Recognizing a hydrophobic helix on general odorant-binding protein 56a-like

A helix rich in leucine, valine and alanine offers few hydrogen-bonding partners, so a binder must recognize it largely by shape. General odorant-binding protein 56a-like presents such a helix at its N-terminus, beside a patch of mixed polar and nonpolar residues. The starting minibinder, 87 residues long, meets these surfaces with four helices and a C-terminal tail. All structures and binding outcomes here come from computational prediction, not experiment.

Target: MKTLLVLAVCFIAAQALTDEQKDKLKKHRSECLVETKADEQLVNKLKTGDFKTENEPLKKYALCMLIKSELMTKDGKFKKDIALAKVPNAAEKPAVEKLIDTCLANKGNTPHQTAWNYSKCYHEKDPKHSIFQ

Starting binder: SLEELLDALDVDEEEREYYREMYKMMKKLFEKDSEKAIKIIKIFFKEMMEFLKEEGVPEEELKELEKEHEEIIKQLRKKLSNFYFIN

This is the structural model for those sequences.
């Protein structure tokens, strides 16, 4: 009886955590659409992996999302320690770090170009953990 | 929600604080170290299984519960792996 209730509480806690991550992402999306004036229909295409349209508002949107998530500075410097801390399973961290390093290799001339290059690479290789979802 | 579960089972107020603290602890642990959180769940499940065995639950039912628990753990790992965002 008491043990069954403990198990239910644990599963509710896990669900609440995943819901909070979703809600935080939705909030950042709304804020970044306003701040960058990016076209919402083009942002929706990013969700499906369509990065073919490339313009300055979309690049600034990518930077805005990374800044809001504390993953990148305004100068385009990636915060790898913060990114790895978000990974709940420590066994996955080495593979995640390798992917981050791979996607940071192609730096741009501006912070928002760097953010775009990184975000496109990461979404193509691991769409499940992309902020564009 | 946690409060809906506690209301449905008519948990008294003193016990509610215990479950609220457990919820906060487990939520934080799922975020920081998901495998440790899962290990704790497995410990509680094992205690439940031993209690049921002593109560005379047939071995076939115990095996079925164990199979269901393994599937639930698998789904929980999948859920936690899918809901962190680093780009």
């Amino acid at each position: 009886m008491k043990t069954l209730l403990v198990l239910a509480v644990c599963f509710i806690a896990a669900q609440a955590l995943t819901d909070e991550q979703k809600d935080k992402l939705k909030k950042h999306r709304s804020e970044c659409l306003v701040e960058t004036k990016a076209d919402e229909q083009l942002v929706n295409k990013l969700k499906t992996g369509d990065f073919k349209t490339e313009n300055e508002p979309l690049k600034k949107y990518a930077l805005c999302m990374l800044i809001k998530s504390e993953l990148m500075t305004k100068d385009g410097k990636f915060k790898k320690d913060i990114a790895l801390a978000k990974v709940p399973n420590a066994a996955e961290k080495p593979a995640v770090e390798k992917l981050i390093d791979t996607c940071l290799a192609n730096k741009g001339n501006t912070p928002h170009q760097t953010a775009w290059n990184y975000s496109k690479c990461y979404h193509e290789k691991d769409p499940k953990h992309s902020i564009f979802q | 929600s946690l409060e809906e579960l506690l209301d449905a089972l008519d948990v008294d107020e003193e016990e509610r604080e215990y479950y609220r603290e457990m919820y906060k602890m487990m939520k934080k642990l799922f975020e920081k170290d998901s495998e440790k959180a899962i290990k704790i769940i497995k410990i509680f499940f094992k205690e439940m299984m031993e209690f049921l065995k002593e109560e005379g639950v047939p071995e076939e039912e115990l095996k079925e519960l164990e199979k269901e628990h393994e599937e639930i753990i698998k789904q929980l790992r999948k859920k936690l792996s899918n809901f962190y965002f680093i780009n």

Each mutant carries edits to the binder and is compared with the template, the best design up to that point.

1. With p.Met48Trp and p.Phe83Tyr, predicted binding is stronger, and the mutant becomes the template. Trp48 in helix 3 keeps methionine's contacts with target Thr3 and Leu4, while Tyr83 in helix 4 stays against target Thr18 and Lys22. Packing also spreads to target Leu7, Val9 and Phe11. Fuller coverage of the nonpolar helix may explain the gain, but neither edit is isolated.

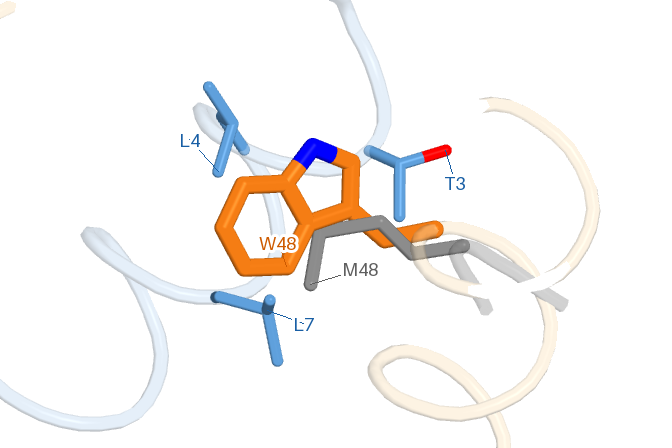
The p.Met48Trp edit beside target Thr3, Leu4 and Leu7, with the old side chain gray, the new one orange and target residues blue. These views use one predicted model apiece and draw its polar contacts as dashes; some don't hold up in repeat predictions, and the text doesn't count them.

2. The mutant carrying p.Lys27Phe and p.Asp33Met underperforms in silico. Lys27 in helix 2 packs against target Ala13 and Leu17 and forms a salt bridge with Glu20; phenylalanine contacts Ala16 and Leu17 but cannot pair charges. Loop position 33 only grazes target Pro88 either way. The lost bridge is a plausible cost, though the methionine may contribute.

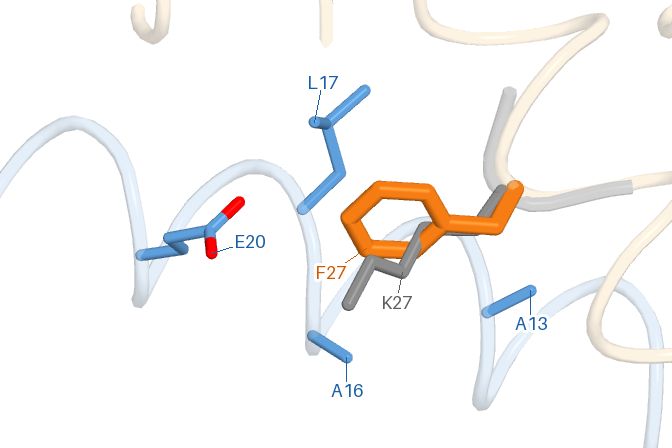
The p.Lys27Phe edit near target Ala13, Ala16, Leu17 and Glu20.

3. After p.Leu80Val, computed binding is essentially unchanged, and the template stands. Leu80 in helix 4 lightly brushes target Leu17, Thr18 and Pro88, whereas valine packs against Pro88. A smaller nonpolar side chain apparently suffices.

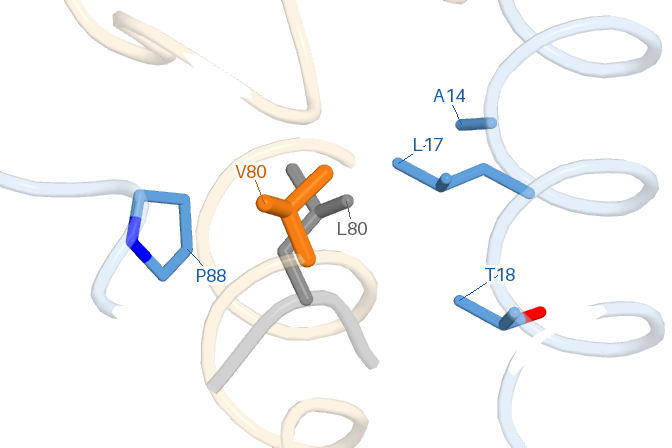
The p.Leu80Val edit among target Ala14, Leu17, Thr18 and Pro88.

4. Computed binding goes down with p.Glu15Ala. Alanine at this helix 2 position loses the salt bridge to target Lys2 and makes no lasting contact. The pose also shifts, with binder Leu2, Leu5 and Leu9 losing their grip on target Leu5 and Val9 as new contacts form at target Ala8 and Phe11.

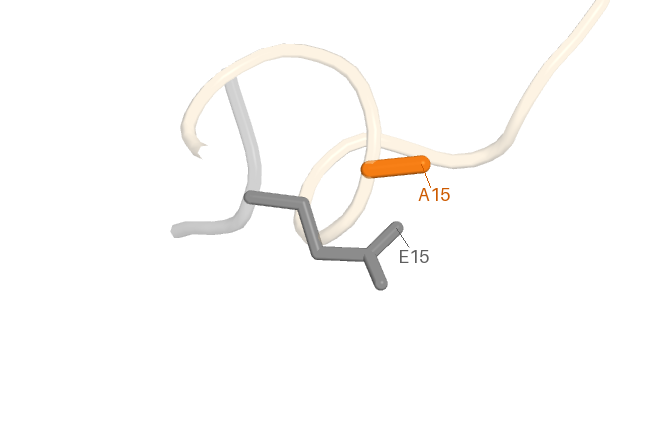
The p.Glu15Ala edit, with the old binder laid onto the new pose and no target residue near enough to draw.

5. The p.Glu15Gln mutant performs about as well as the template in silico and is not retained. Glutamine also gives up the bridge to target Lys2, so that charge pair appears dispensable. Its length or polarity may preserve something that alanine cannot.

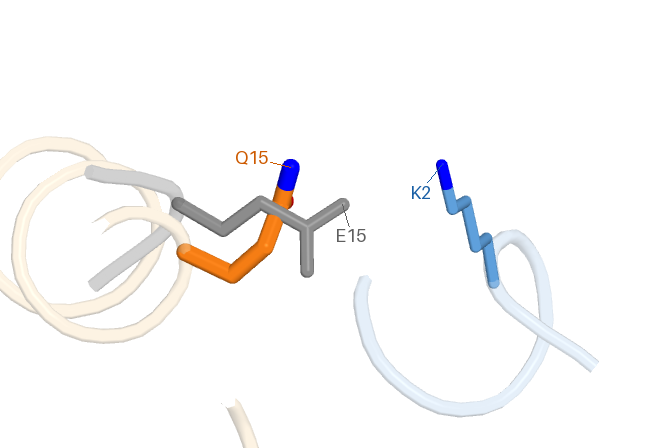
The p.Glu15Gln edit near target Lys2.

6. With p.Leu80Ser, the modelled interface deteriorates sharply. Serine retains only a glancing contact with target Pro88, and binder Ser34 loses a hydrogen bond to that proline's backbone. Since valine is tolerated, position 80 probably needs nonpolar bulk, perhaps to support the surrounding binder structure.

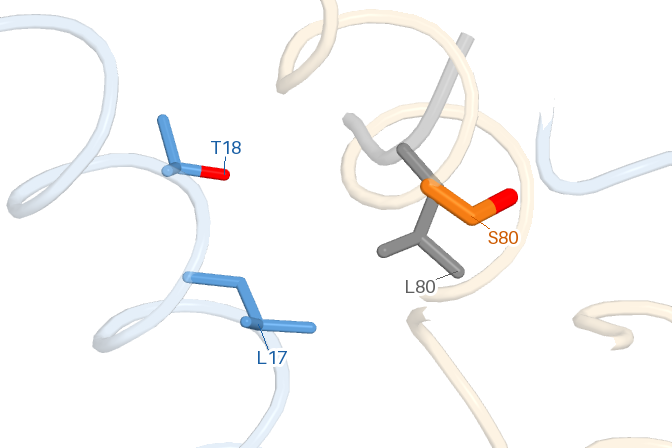
The p.Leu80Ser edit beside target Leu17 and Thr18.

7. The p.Phe44Leu mutant outperforms the template in silico and replaces it. Both side chains pack from helix 3 onto target Val6 and Leu7, and leucine may fit these aliphatic neighbors more comfortably. Farther away, binder Asn87 gains a backbone hydrogen bond to target Lys86, while binder Tyr84 loses its bond to target Glu92. The contacts alone do not settle the cause.

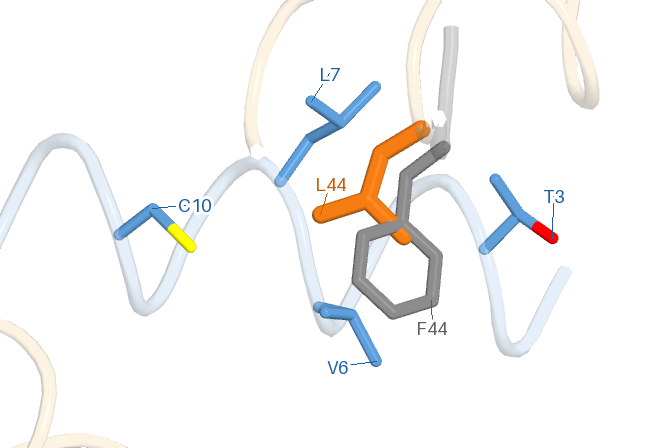
The p.Phe44Leu edit facing target Thr3, Val6, Leu7 and Cys10.

8. Combining p.Glu31Asp, p.Leu44Pro and p.Phe85Tyr makes predicted binding much weaker. Asp31 still contacts target Leu17, but Pro44 gives up leucine's packing and scarcely reaches target Thr3 and Val6. In the tail, Tyr85 leaves target Leu71, Ala83, Lys86 and Tyr122 for Gln21, Leu25 and Gln133. Proline may distort helix 3, and the added hydroxyl may suit the old site poorly; their effects cannot be separated.

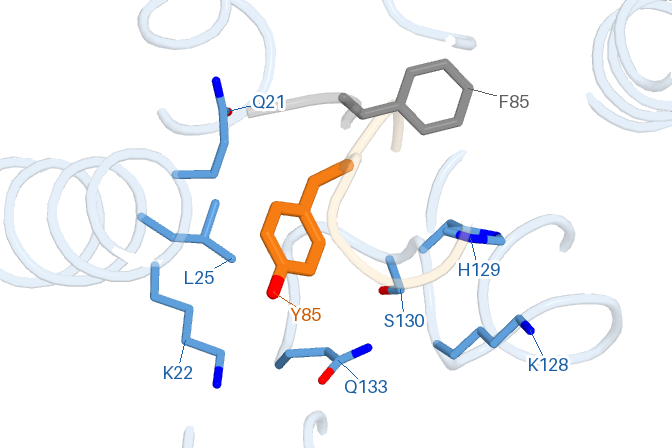
The p.Phe85Tyr edit with target Gln21, Lys22, Leu25, His129 and Gln133.

9. Together, p.Glu31Lys, p.Lys32Ser and p.Lys79Tyr leave computed binding about level, so the template stays. Position 31 contacts target Leu17 with either charge, and position 32 remains marginal near target Pro88. In helix 4, Tyr79 replaces a hydrogen bond to target Gln15 with packing and still meets Thr18. These positions seem permissive, although the edits could offset one another.

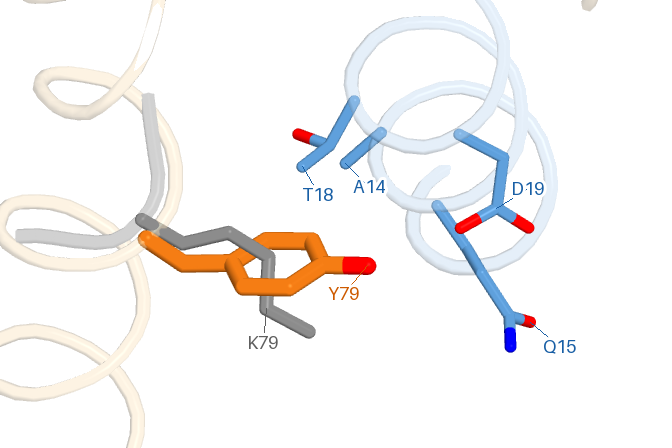
The p.Lys79Tyr edit beside target Ala14, Gln15, Thr18 and Asp19.

10. The modelled interface deteriorates with p.Glu15Asp, p.Met22Leu and p.His69Phe. The shorter Asp15 loses the bridge to target Lys2, Leu22 keeps methionine's contacts with target Val6 and Val9, and position 69 makes no persistent contact before or after. Because glutamine at 15 is tolerated, the missing bridge is an incomplete explanation, and no single cause emerges.

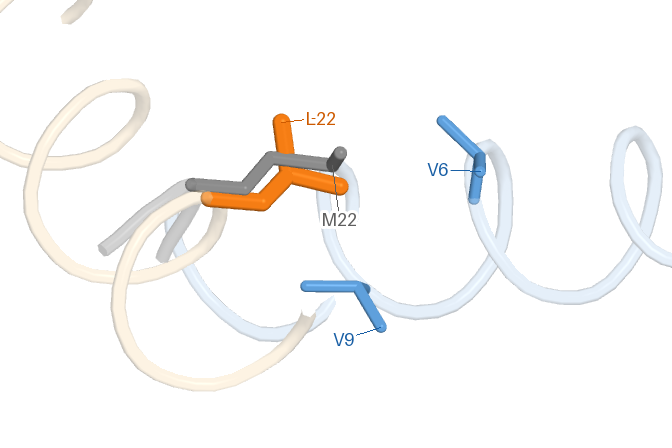
The p.Met22Leu edit against target Val6 and Val9.

11. A mutant with p.Tyr19His, p.Phe30His and p.Ile41Arg underperforms severely in silico and yields no reliable binding pose. In the template, Tyr19 covers target Leu5 and Val9, Phe30 covers Cys10, Ala13 and Ala14, and Ile41 covers Cys10 and Phe11. Polar or charged replacements probably pay a desolvation cost that this greasy surface cannot repay.

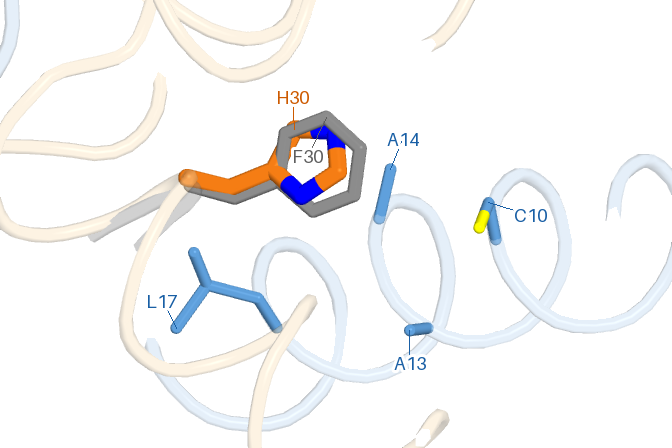
The p.Phe30His edit near target Cys10, Ala13, Ala14 and Leu17.

12. Predicted binding is weaker with p.Tyr23Ala. The tyrosine in helix 2 spans target Ile12, Ala13 and Ala16, whereas alanine only skims Val9 and Ala13. Small target side chains presumably need a large partner to fill the space above them.

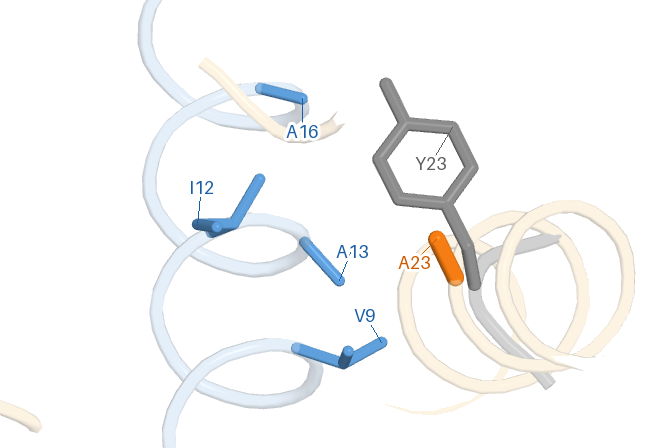
The p.Tyr23Ala edit opposite target Val9, Ile12, Ala13 and Ala16.

13. With p.Tyr19Trp, p.Tyr84Gln and p.Ile86Ser, computed binding goes down steeply. The pose shifts, and Trp19 trades target Leu5 for Ala8 and Ile12 while keeping Val9. Gln84 loses tyrosine's packing on target Lys86, Val87, Pro88 and His129, and Ser86 loses isoleucine's on Lys24 and Leu25. Stripping nonpolar surface from the tail is a likely cost, though the tryptophan may also matter.

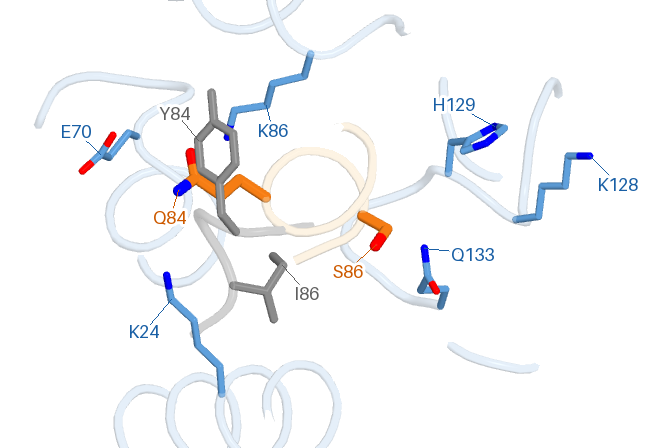
The p.Tyr84Gln and p.Ile86Ser edits near target Lys24, Lys86, His129 and Gln133, with the old binder laid onto the new pose.

14. The p.Tyr84Phe mutant underperforms in silico. Without its hydroxyl, the ring leaves target Lys86, Val87, Pro88 and His129 for Gln21, Leu25 and Gln133, and binder Asn87 loses its backbone bond to target Lys86. The hydroxyl may help position the tail, although the template shows no steady hydrogen bond from it to the target.

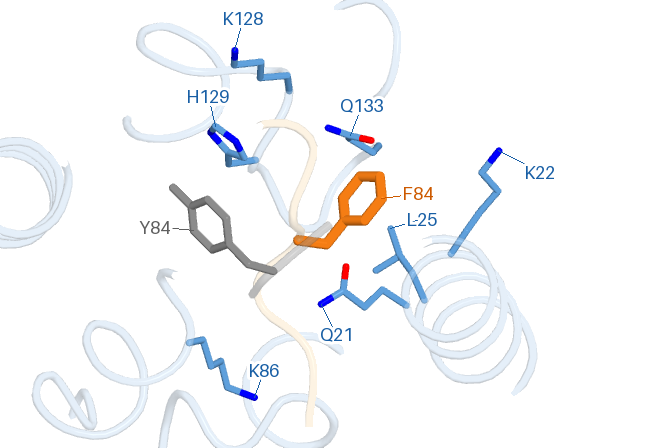
The p.Tyr84Phe edit with target Gln21, Leu25, Lys86, His129 and Gln133.

15. Pairing p.Lys32Glu with p.Asp33Met gives far weaker predicted binding and no dependable pose. Both original residues merely brush target Pro88, so direct contacts do not explain the loss. Asp33 may stabilize the turn into helix 3, which would also fit mutant 2, but it is never edited alone.

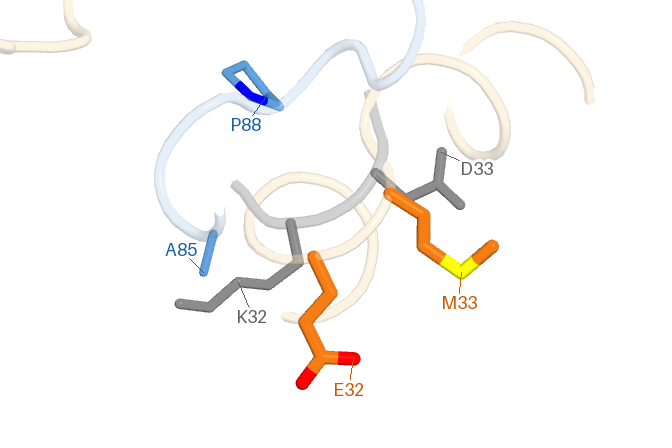
The p.Lys32Glu and p.Asp33Met edits near target Ala85 and Pro88, with the mutant laid onto the template's pose.

16. With p.Ile41Met, p.Lys79Glu and p.Ile86Phe, the modelled interface improves, and all three edits are kept. Met41 retains target Cys10 but loses Phe11, and Glu79 drops the hydrogen bond to target Gln15. Phe86 keeps target Leu25 and exchanges Lys24 for Ile131 and Gln133, while binder Asn82 and Asn87 gain backbone bonds to target Gln133 and Lys24, respectively. A better-seated tail is a reasonable inference, but the credit belongs to the combination.

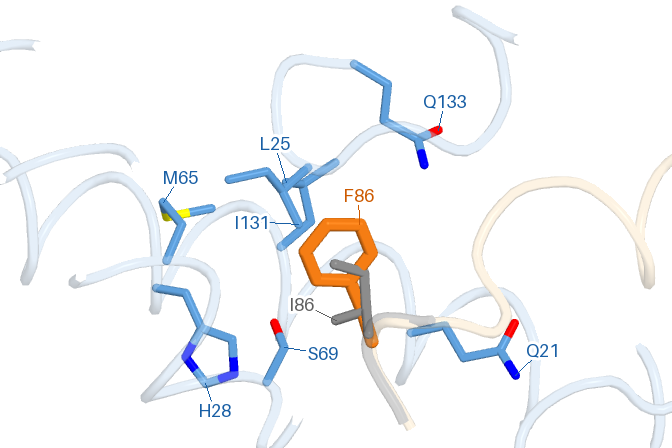
The p.Ile86Phe edit among target Gln21, Leu25, His28, Ile131 and Gln133.

The best design overall is mutant 16, which carries p.Ile41Met, p.Phe44Leu, p.Met48Trp, p.Lys79Glu, p.Phe83Tyr and p.Ile86Phe. Its predicted binding is much stronger than that of the starting binder, and its interface is modelled with confidence.

Final binder: SLEELLDALDVDEEEREYYREMYKMMKKLFEKDSEKAIKIMKILFKEWMEFLKEEGVPEEELKELEKEHEEIIKQLRKELSNYYFFN

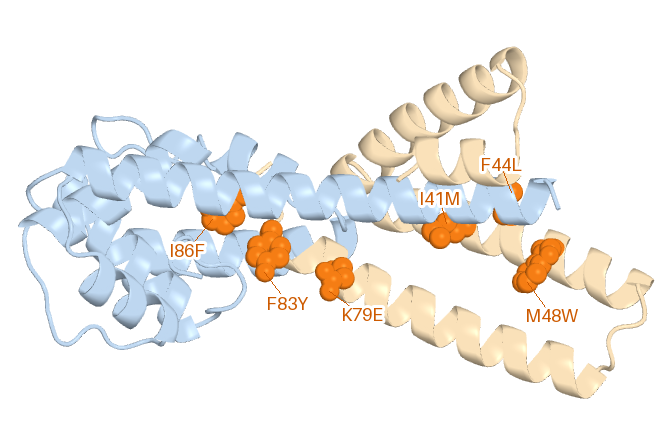
The final complex, with the target pale blue, the binder pale orange and side chains that differ from the start as orange spheres.

The predictions favor broad nonpolar coverage of the target's N-terminal helix: aromatic rings at binder positions 19, 23 and 30, aliphatic side chains at 41 and 44 (leucine over phenylalanine at 44), and a bulky residue at 48. At the edges, they favor a long polar residue at 15 and nonpolar bulk at 80, and are consistent with keeping Lys27 opposite target Glu20. In the tail, the favored arrangement is aromatic from 83 to 86, with tyrosine specifically at 84 beside target Pro88 and His129, and phenylalanines at 85 and 86 against target Tyr122 and Leu25, respectively.

The predictions disfavor trimming positions 15 or 23 to alanine and placing serine at 80. On the less direct evidence of combined edits, they also argue against polar groups facing the hydrophobic helix, proline within helix 3, polar replacements for the tail's packing residues, and disturbing the turn around Asp33.